User: How does this nanobody sit on its target, a ubiquitin-like domain-containing protein from Glomeraceae?

Starting design: EVQLVESGGGLVQPGGSLRLSCAASRFTFSTTVLYWVRQAPGKGLEWVSEIWTGSGTVKYPDSVKGRFTISRDNAKNTLYLQMNSLRPEDTAVYYCAAHQIPFKVNTYVYFEVYRGQGTLVTVSS

Target: MANITLNCVIIPTGGFIGIPINDVNLTVTIPLGNTVRNLHTQIQQQLPQQFRNVPFYLRALRPGLVNYVAMRQGGLISDYFDGNPTAGVCHVLIEHDVYGYYD

Predicted complex (target, then binder):
């Protein structure tokens, strides 16, 4: 089972206000067949302690698109990335889920 | 270069209203989040509102939801915060800010954070 490495960036607004700029970049390596929920859990574990209770959802930069799209929590990582994501880009945005829209 | 200038702060009694303005010069970025944060004396920054220029989505924390309204006027390149039903705990310096939403890492315009000098709001009887 192939792993994928994703560059993730926290949007430092909402509940993430005050996060040190050195902490907004996360690199996550995870099996491609894992769910978005699995990715969410790995990201949450990497958050600085003071921000771990901030609910968040994820948006992905899909191949061929110029904008980020919401990642469904029950979806597969392979629904959004095809195994060798573009080098040098932000693959996933981490955004405070102010209204609890994350499904 | 992007510059942000806040205005409209002042002294107001509890229950009153103020409208803050943030004049922005030139956004050259493909995606931007515009937002307001505040800092009460001796406290950390608190996010109070944001608007996403692509989708037009607006967001508020519970502390101000229903009382504050963020908006913008594209023709004037100005961001606004309408503050109603003001309370003493709303006393703070208010800043507008902008982030470019990144699409590149490692070689990169990543986030650029632009923030003005602030405008003081004092809510006091």
């Amino acid at each position: 089972m192939a792993n994928i490495t994703l560059n993730c960036v926290i949007i430092p607004t909402g509940g993430f206000i005050g996060i040190p700029i050195n902490d907004v970049n996360l690199t996550v390596t995870i099996p491609l067949g894992n769910t978005v929920r699995n990715l969410h859990t790995q990201i949450q574990q990497q958050l600085p302690q003071q921000f771990r209770n901030v609910p968040f959802y994820l948006r992905a930069l899909r191949p061929g698109l110029v904008n980020y799209v919401a990642m469904r929590q029950g979806g597969l990582i392979s629904d959004y990335f095809d195994g060798n994501p573009t080098a040098g880009v932000c693959h996933v945005l981490i955004e405070h889920d102010v209204y609890g829209y994350y499904d | 270069e992007v510059q942000l200038v806040e205005s409209g702060g002042g002294l107001v009694q509890p229950g009153g209203s103020l409208r803050l303005s943030c004049a922005a010069s030139r956004f050259t970025f493909s995606t931007t989040v515009l937002y307001w944060v505040r800092q009460a004396p001796g406290k950390g920054l608190e996010w109070v509102s944001e608007i996403w220029t692509g989708s037009g989505t607006v967001k508020y924390p519970d502390s101000v939801k229903g009382r504050f309204t963020i908006s913008r006027d594209n023709a004037k390149n100005t961001l606004y915060l309408q503050m109603n039903s003001l309370r003493p705990e709303d006393t703070a310096v208010y800043y507008c800010a902008a982030h470019q939403i990144p699409f590149k890492v490692n070689t990169y315009v990543y986030f650029e954070v632009y923030r003005g000098q602030g405008t003081l709001v004092t809510v006091s009887s």

Expert: All structures and binding outcomes here are computed, not measured. Numbering is sequential along each chain, not by an antibody scheme.

The binder's Tyr35, Val37, Leu45 and Trp47 gather around target Ile17. In CDR2, Glu50 hydrogen-bonds to target Thr13, Trp52 lies against target Ile11 and Glu95, and Lys59 forms a salt bridge with that glutamate. CDR3 covers target Val9, Pro12 and Leu93, and makes backbone hydrogen bonds with target Gly88 and Cys90.

User: Taking this binder as the template, what happens with tyrosine in place of Trp52, isoleucine in place of Tyr110 and glycine in place of Phe111?

Expert: Predicted affinity decreases. The original rings cover target Ile11, Val9 and Pro12, respectively. Lost nonpolar contact may be responsible, but the mutant cannot be placed reliably.

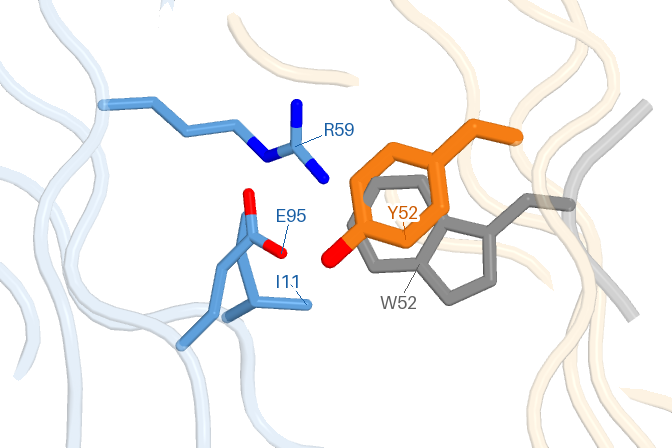
Tyrosine (orange) in place of Trp52 (gray), with target Ile11, Arg59 and Glu95 (blue). Here and below, any dashes link polar atoms that lie close in one sampled model; the text counts only contacts that most of the models share.

User: Leucine in place of Thr31, histidine in place of Val109 and threonine in place of Phe111?

Expert: These changes are predicted to boost binding, and the mutant becomes the template. Leu31 makes no lasting contact, His109 and Thr111 only graze target Ile21, and the phenylalanine's contact with target Pro12 disappears. The contacts do not explain the gain.

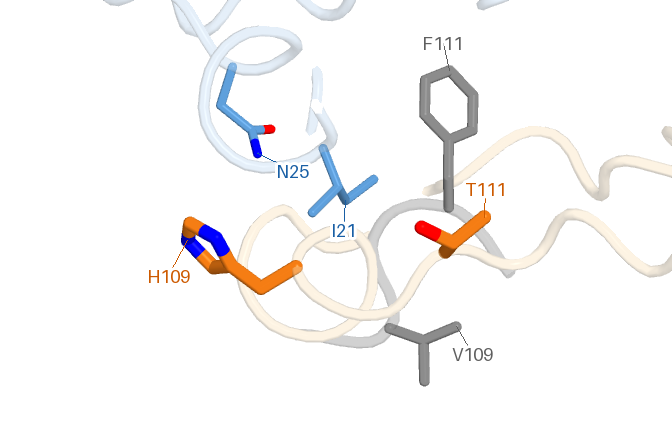
Threonine and histidine in place of Phe111 and Val109, near target Ile21 and Asn25.

User: Lysine in place of Trp52, isoleucine in place of His99 and leucine in place of Val105?

Expert: Predicted affinity decreases sharply. The template's residues meet target Ile11, Pro12 and Asn7, respectively. With no dependable pose for the mutant, the blame cannot be divided.

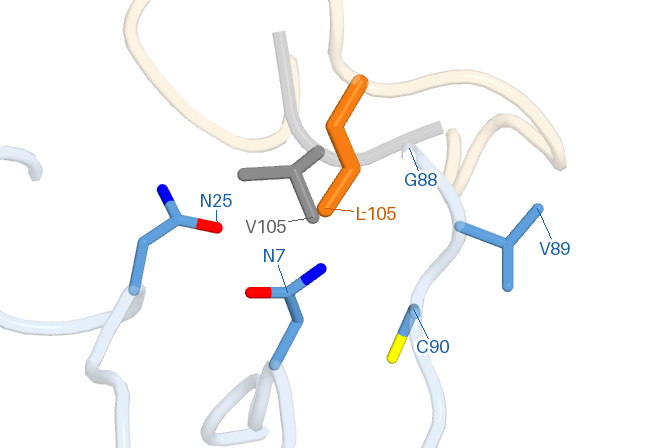
Leucine in place of Val105, near target Asn7 and Gly88.

User: How about histidine in place of Trp52, and isoleucine in place of both Lys59 and Phe103?

Expert: This is predicted to diminish binding greatly, leaving the pose uncertain. Isoleucine cannot reproduce Lys59's salt bridge to target Glu95 or its hydrogen bond to target Tyr57. Aromatic packing against target Ile11 and Leu61 may also suffer.

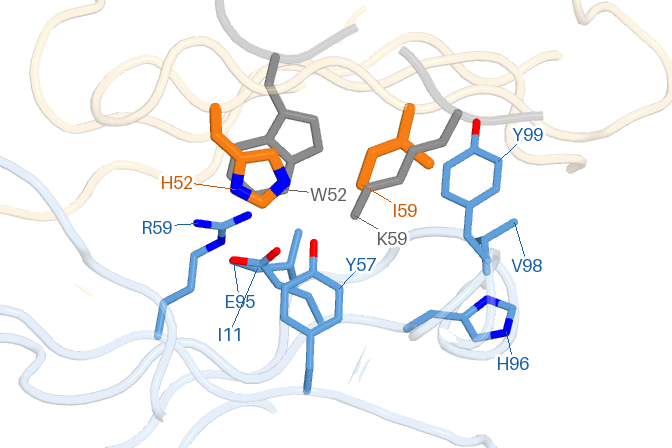
Isoleucine and histidine in place of Lys59 and Trp52, near target Ile11, Tyr57 and Glu95.

User: Phenylalanine in place of Val33, arginine in place of Trp52 and tyrosine in place of His109?

Expert: A large decrease in predicted affinity follows, without a trustworthy structure. Val33 and His109 only brush the target, so Trp52's lost packing is the likelier cause.

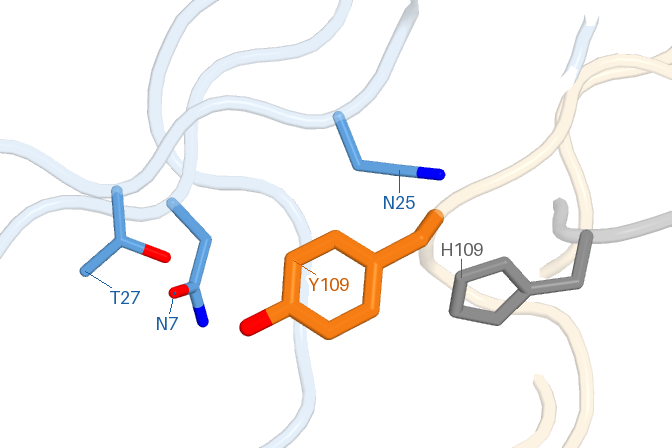
Tyrosine in place of His109, near target Asn7, Asn25 and Thr27.

User: And leucine in place of Lys104?

Expert: Predicted affinity is essentially unchanged, and the template keeps lysine. Either side chain merely skims target Gly88 and Val89, suggesting that the charge matters little.

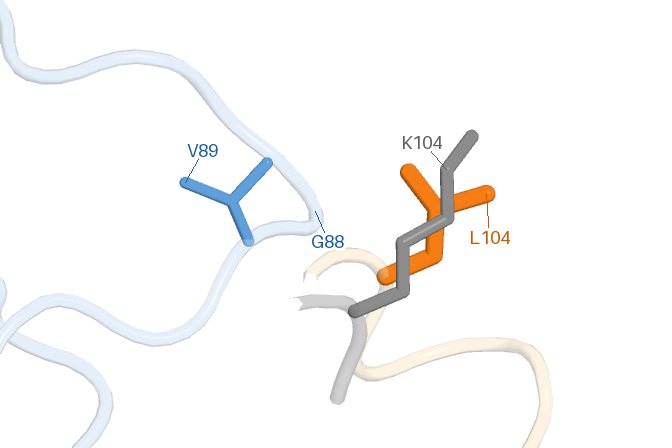
Leucine in place of Lys104, beside target Gly88 and Val89.

User: Lysine in place of Glu50?

Expert: Predicted affinity decreases steeply, and no reliable pose emerges. Glutamate can accept a hydrogen bond from target Thr13. Lysine reverses the charge and cannot act as that acceptor, which may explain the loss.

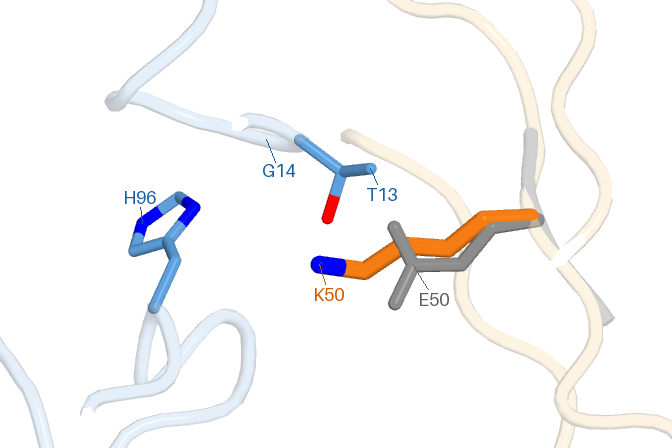
Lysine in place of Glu50, near target Thr13, Gly14 and His96.

User: What does tyrosine in place of Pro102 do?

Expert: It is predicted to diminish binding. Proline rests against target Val9 while its backbone hydrogen-bonds to target Tyr68, whereas the new tyrosine holds no consistent contact. Proline's rigidity may help shape CDR3.

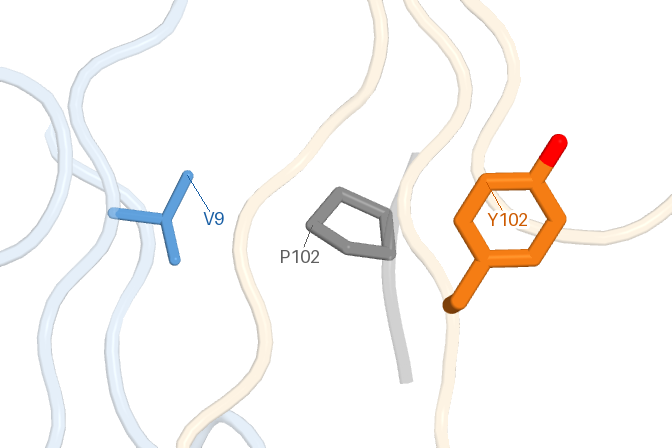
Tyrosine in place of Pro102, with target Val9.

User: Phenylalanine in place of Ile101?

Expert: Predicted affinity decreases greatly. Isoleucine fits against target Tyr68 and Leu93, while the mutant's placement is unclear. Both side chains are hydrophobic, so the ring's size or shape is probably at fault.

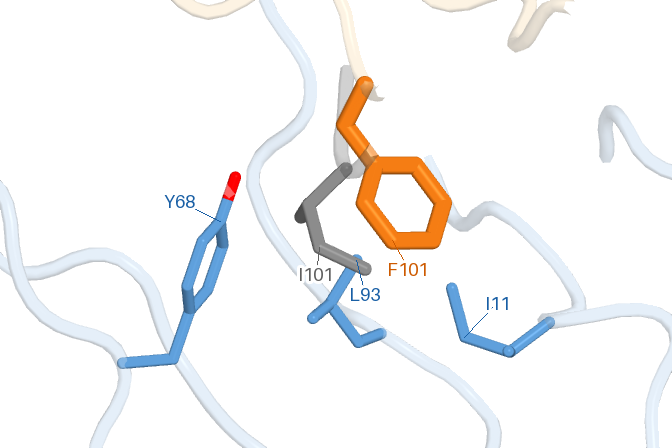
Phenylalanine in place of Ile101, near target Ile11, Tyr68 and Leu93.

User: Arginine in place of Trp52, tyrosine in place of His109 and histidine in place of Tyr110?

Expert: Together they are predicted to diminish binding severely, with no convincing pose. His109 and Tyr110 hardly reach target Ile21, so suspicion again falls on losing the tryptophan.

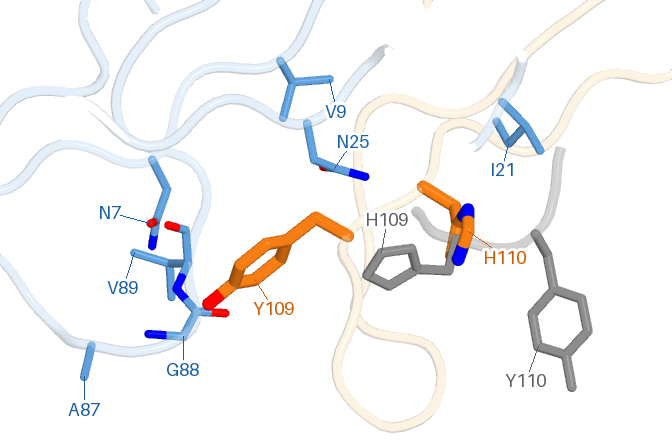
Tyrosine and histidine in place of His109 and Tyr110, near target Val9, Ile21 and Asn25.

User: What about tryptophan in place of Tyr35?

Expert: Predicted affinity decreases sharply. Tyrosine nestles against target Thr13 and Ile17. A double ring may crowd that loop, though the mutant's geometry is too uncertain to tell.

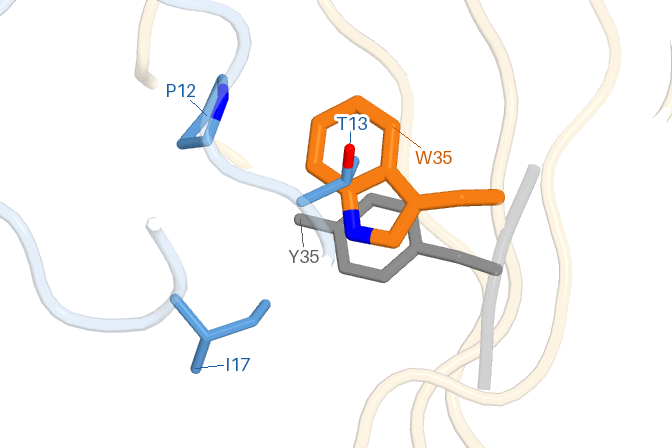
Tryptophan in place of Tyr35, beside target Pro12, Thr13 and Ile17.

User: Threonine in place of Tyr35, isoleucine in place of Lys59 and valine in place of His99?

Expert: The decrease in predicted affinity is large, and the pose is unresolved. The salt bridge to target Glu95 becomes impossible, and the shorter side chains probably cover target Pro12, Thr13 and Ile17 less well.

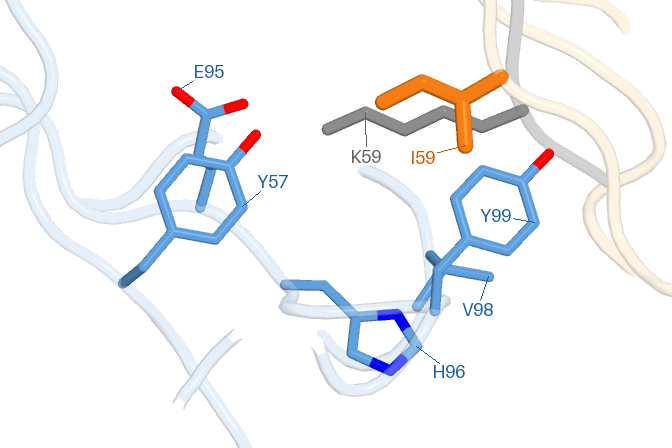
Isoleucine in place of Lys59, near target Tyr57 and Glu95.

User: Arginine in place of Trp52, tyrosine in place of Pro102 and asparagine in place of Tyr108?

Expert: Binding is predicted to diminish greatly, with no settled pose. Pro102 and Tyr108 both lean on target Val9, so this mutant may weaken that patch along with Trp52's.

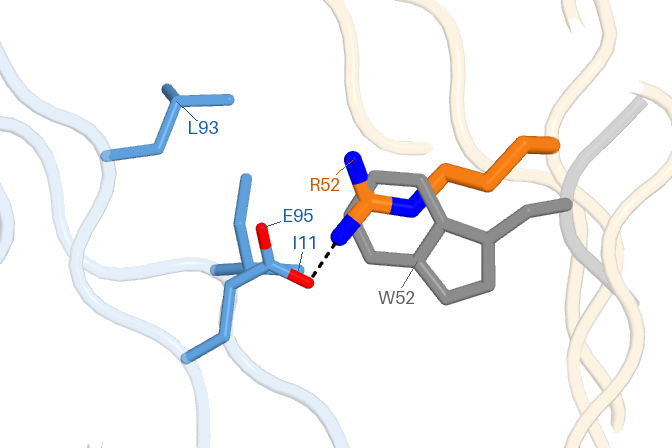
Arginine in place of Trp52, near target Ile11, Leu93 and Glu95.

User: Methionine in place of Ile101, isoleucine in place of Val105 and aspartate in place of Thr111?

Expert: Predicted affinity decreases. Met101 keeps target Leu93 but trades target Tyr68 for Ile11. Ile105 retains the backbone bond to target Gly88 and adds packing along target Gly88 to Cys90, while Asp111 grazes target Val24 instead of Ile21. No single contact clearly explains the loss.

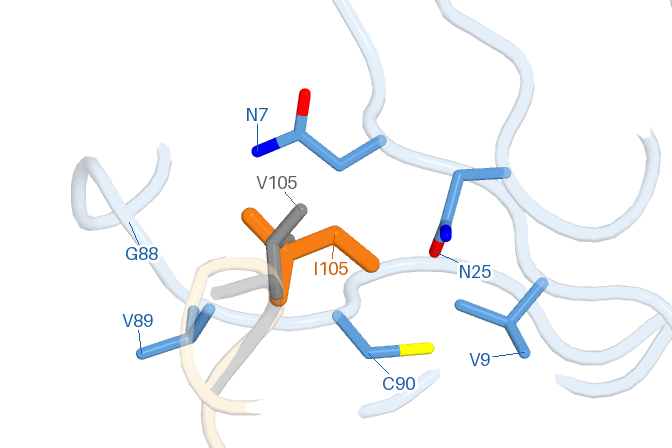
Isoleucine in place of Val105, near target Asn7, Gly88, Val89 and Cys90.

User: Asparagine in place of Trp52, threonine in place of His109 and tryptophan in place of Thr111?

Expert: Predicted affinity decreases steeply, and the binder's position is doubtful. His109 and Thr111 touch the target only lightly. Small, polar asparagine probably cannot cover target Ile11 as Trp52 does, though the new bulk at binder position 111 could contribute.

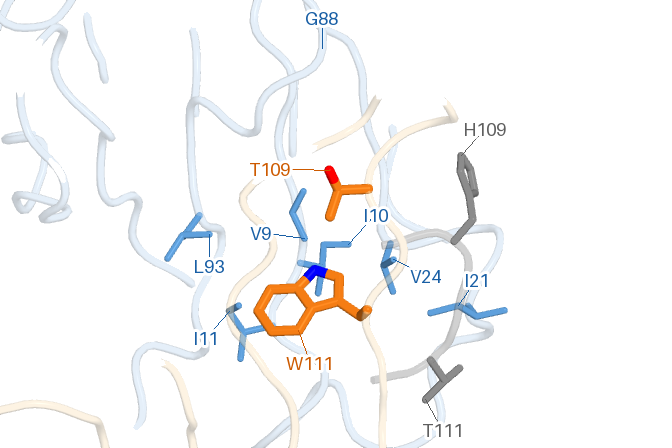
Tryptophan and threonine in place of Thr111 and His109, near target Val9, Ile21 and Val24.

User: And arginine in place of Trp52, alone?

Expert: That one change is predicted to diminish binding greatly, leaving no credible pose. Arginine could in principle pair with target Glu95, but the site appears to need tryptophan's broad face against that residue and target Ile11.

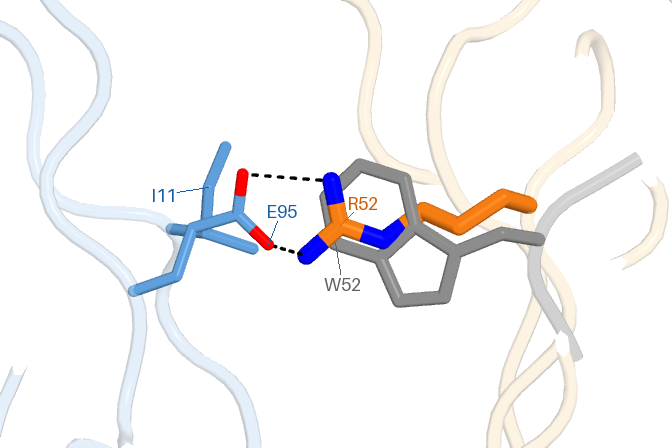
Arginine in place of Trp52, with target Ile11 and Glu95.

User: Phenylalanine in place of His99?

Expert: Predicted affinity increases greatly, making this mutant the template. Histidine contacts only target Pro12, whereas phenylalanine also reaches target Val9, Ile11 and Ile21. A larger, nonpolar ring plausibly suits this hydrophobic patch.

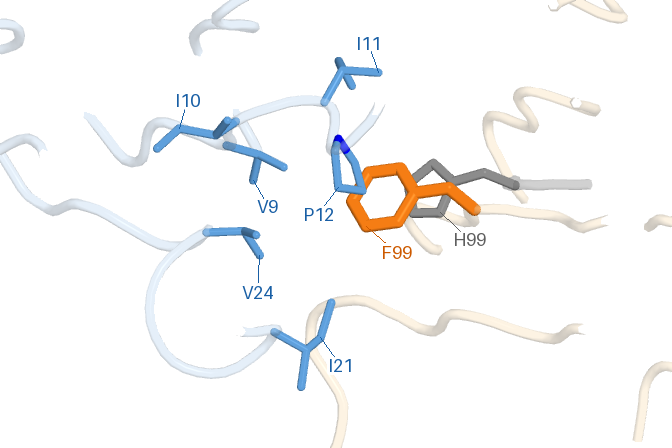
Phenylalanine in place of His99, among target Val9, Ile11, Pro12 and Ile21.

User: Which design is best overall?

Expert: The one carrying Leu31, Phe99, His109 and Thr111. Its predicted affinity is far above the starting design's, and its interface is modelled with confidence.

Final design: EVQLVESGGGLVQPGGSLRLSCAASRFTFSLTVLYWVRQAPGKGLEWVSEIWTGSGTVKYPDSVKGRFTISRDNAKNTLYLQMNSLRPEDTAVYYCAAFQIPFKVNTYHYTEVYRGQGTLVTVSS

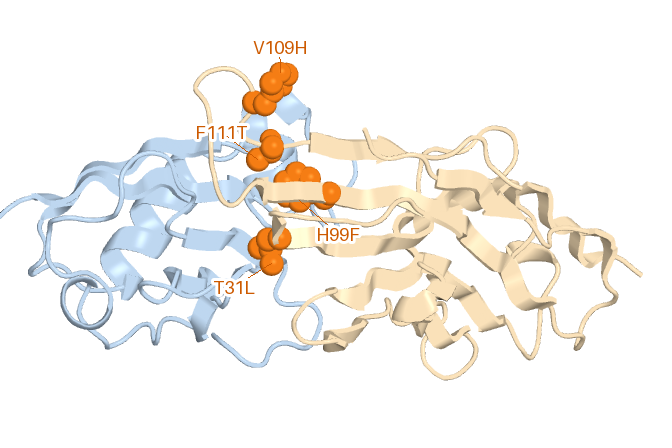
The final complex, with the target pale blue, the binder pale orange and the changed side chains as orange spheres.

User: What does this target want from a binder?

Expert: The predictions favor closely fitted nonpolar side chains: Phe99 against target Val9, Ile11, Pro12 and Ile21, with Trp52 and Ile101 over target Ile11 and Leu93. They favor keeping Tyr35, which joins Val37 and Trp47 around target Ile17, and Pro102, perhaps for loop shape.

Among polar contacts, they favor Glu50 bonding to target Thr13 and probably Lys59 pairing with target Glu95, although that lysine is only ever changed alongside other residues. Likewise, Leu31, His109 and Thr111 are supported only as a group. In the final model, Leu31 meets target Tyr68 and Thr111 hydrogen-bonds to target Asn25. Binder position 104 accepts lysine or leucine.

The predictions argue against replacing the binder's Trp52, reversing Glu50's charge, or putting bulkier rings at its positions 35, 101 and 102.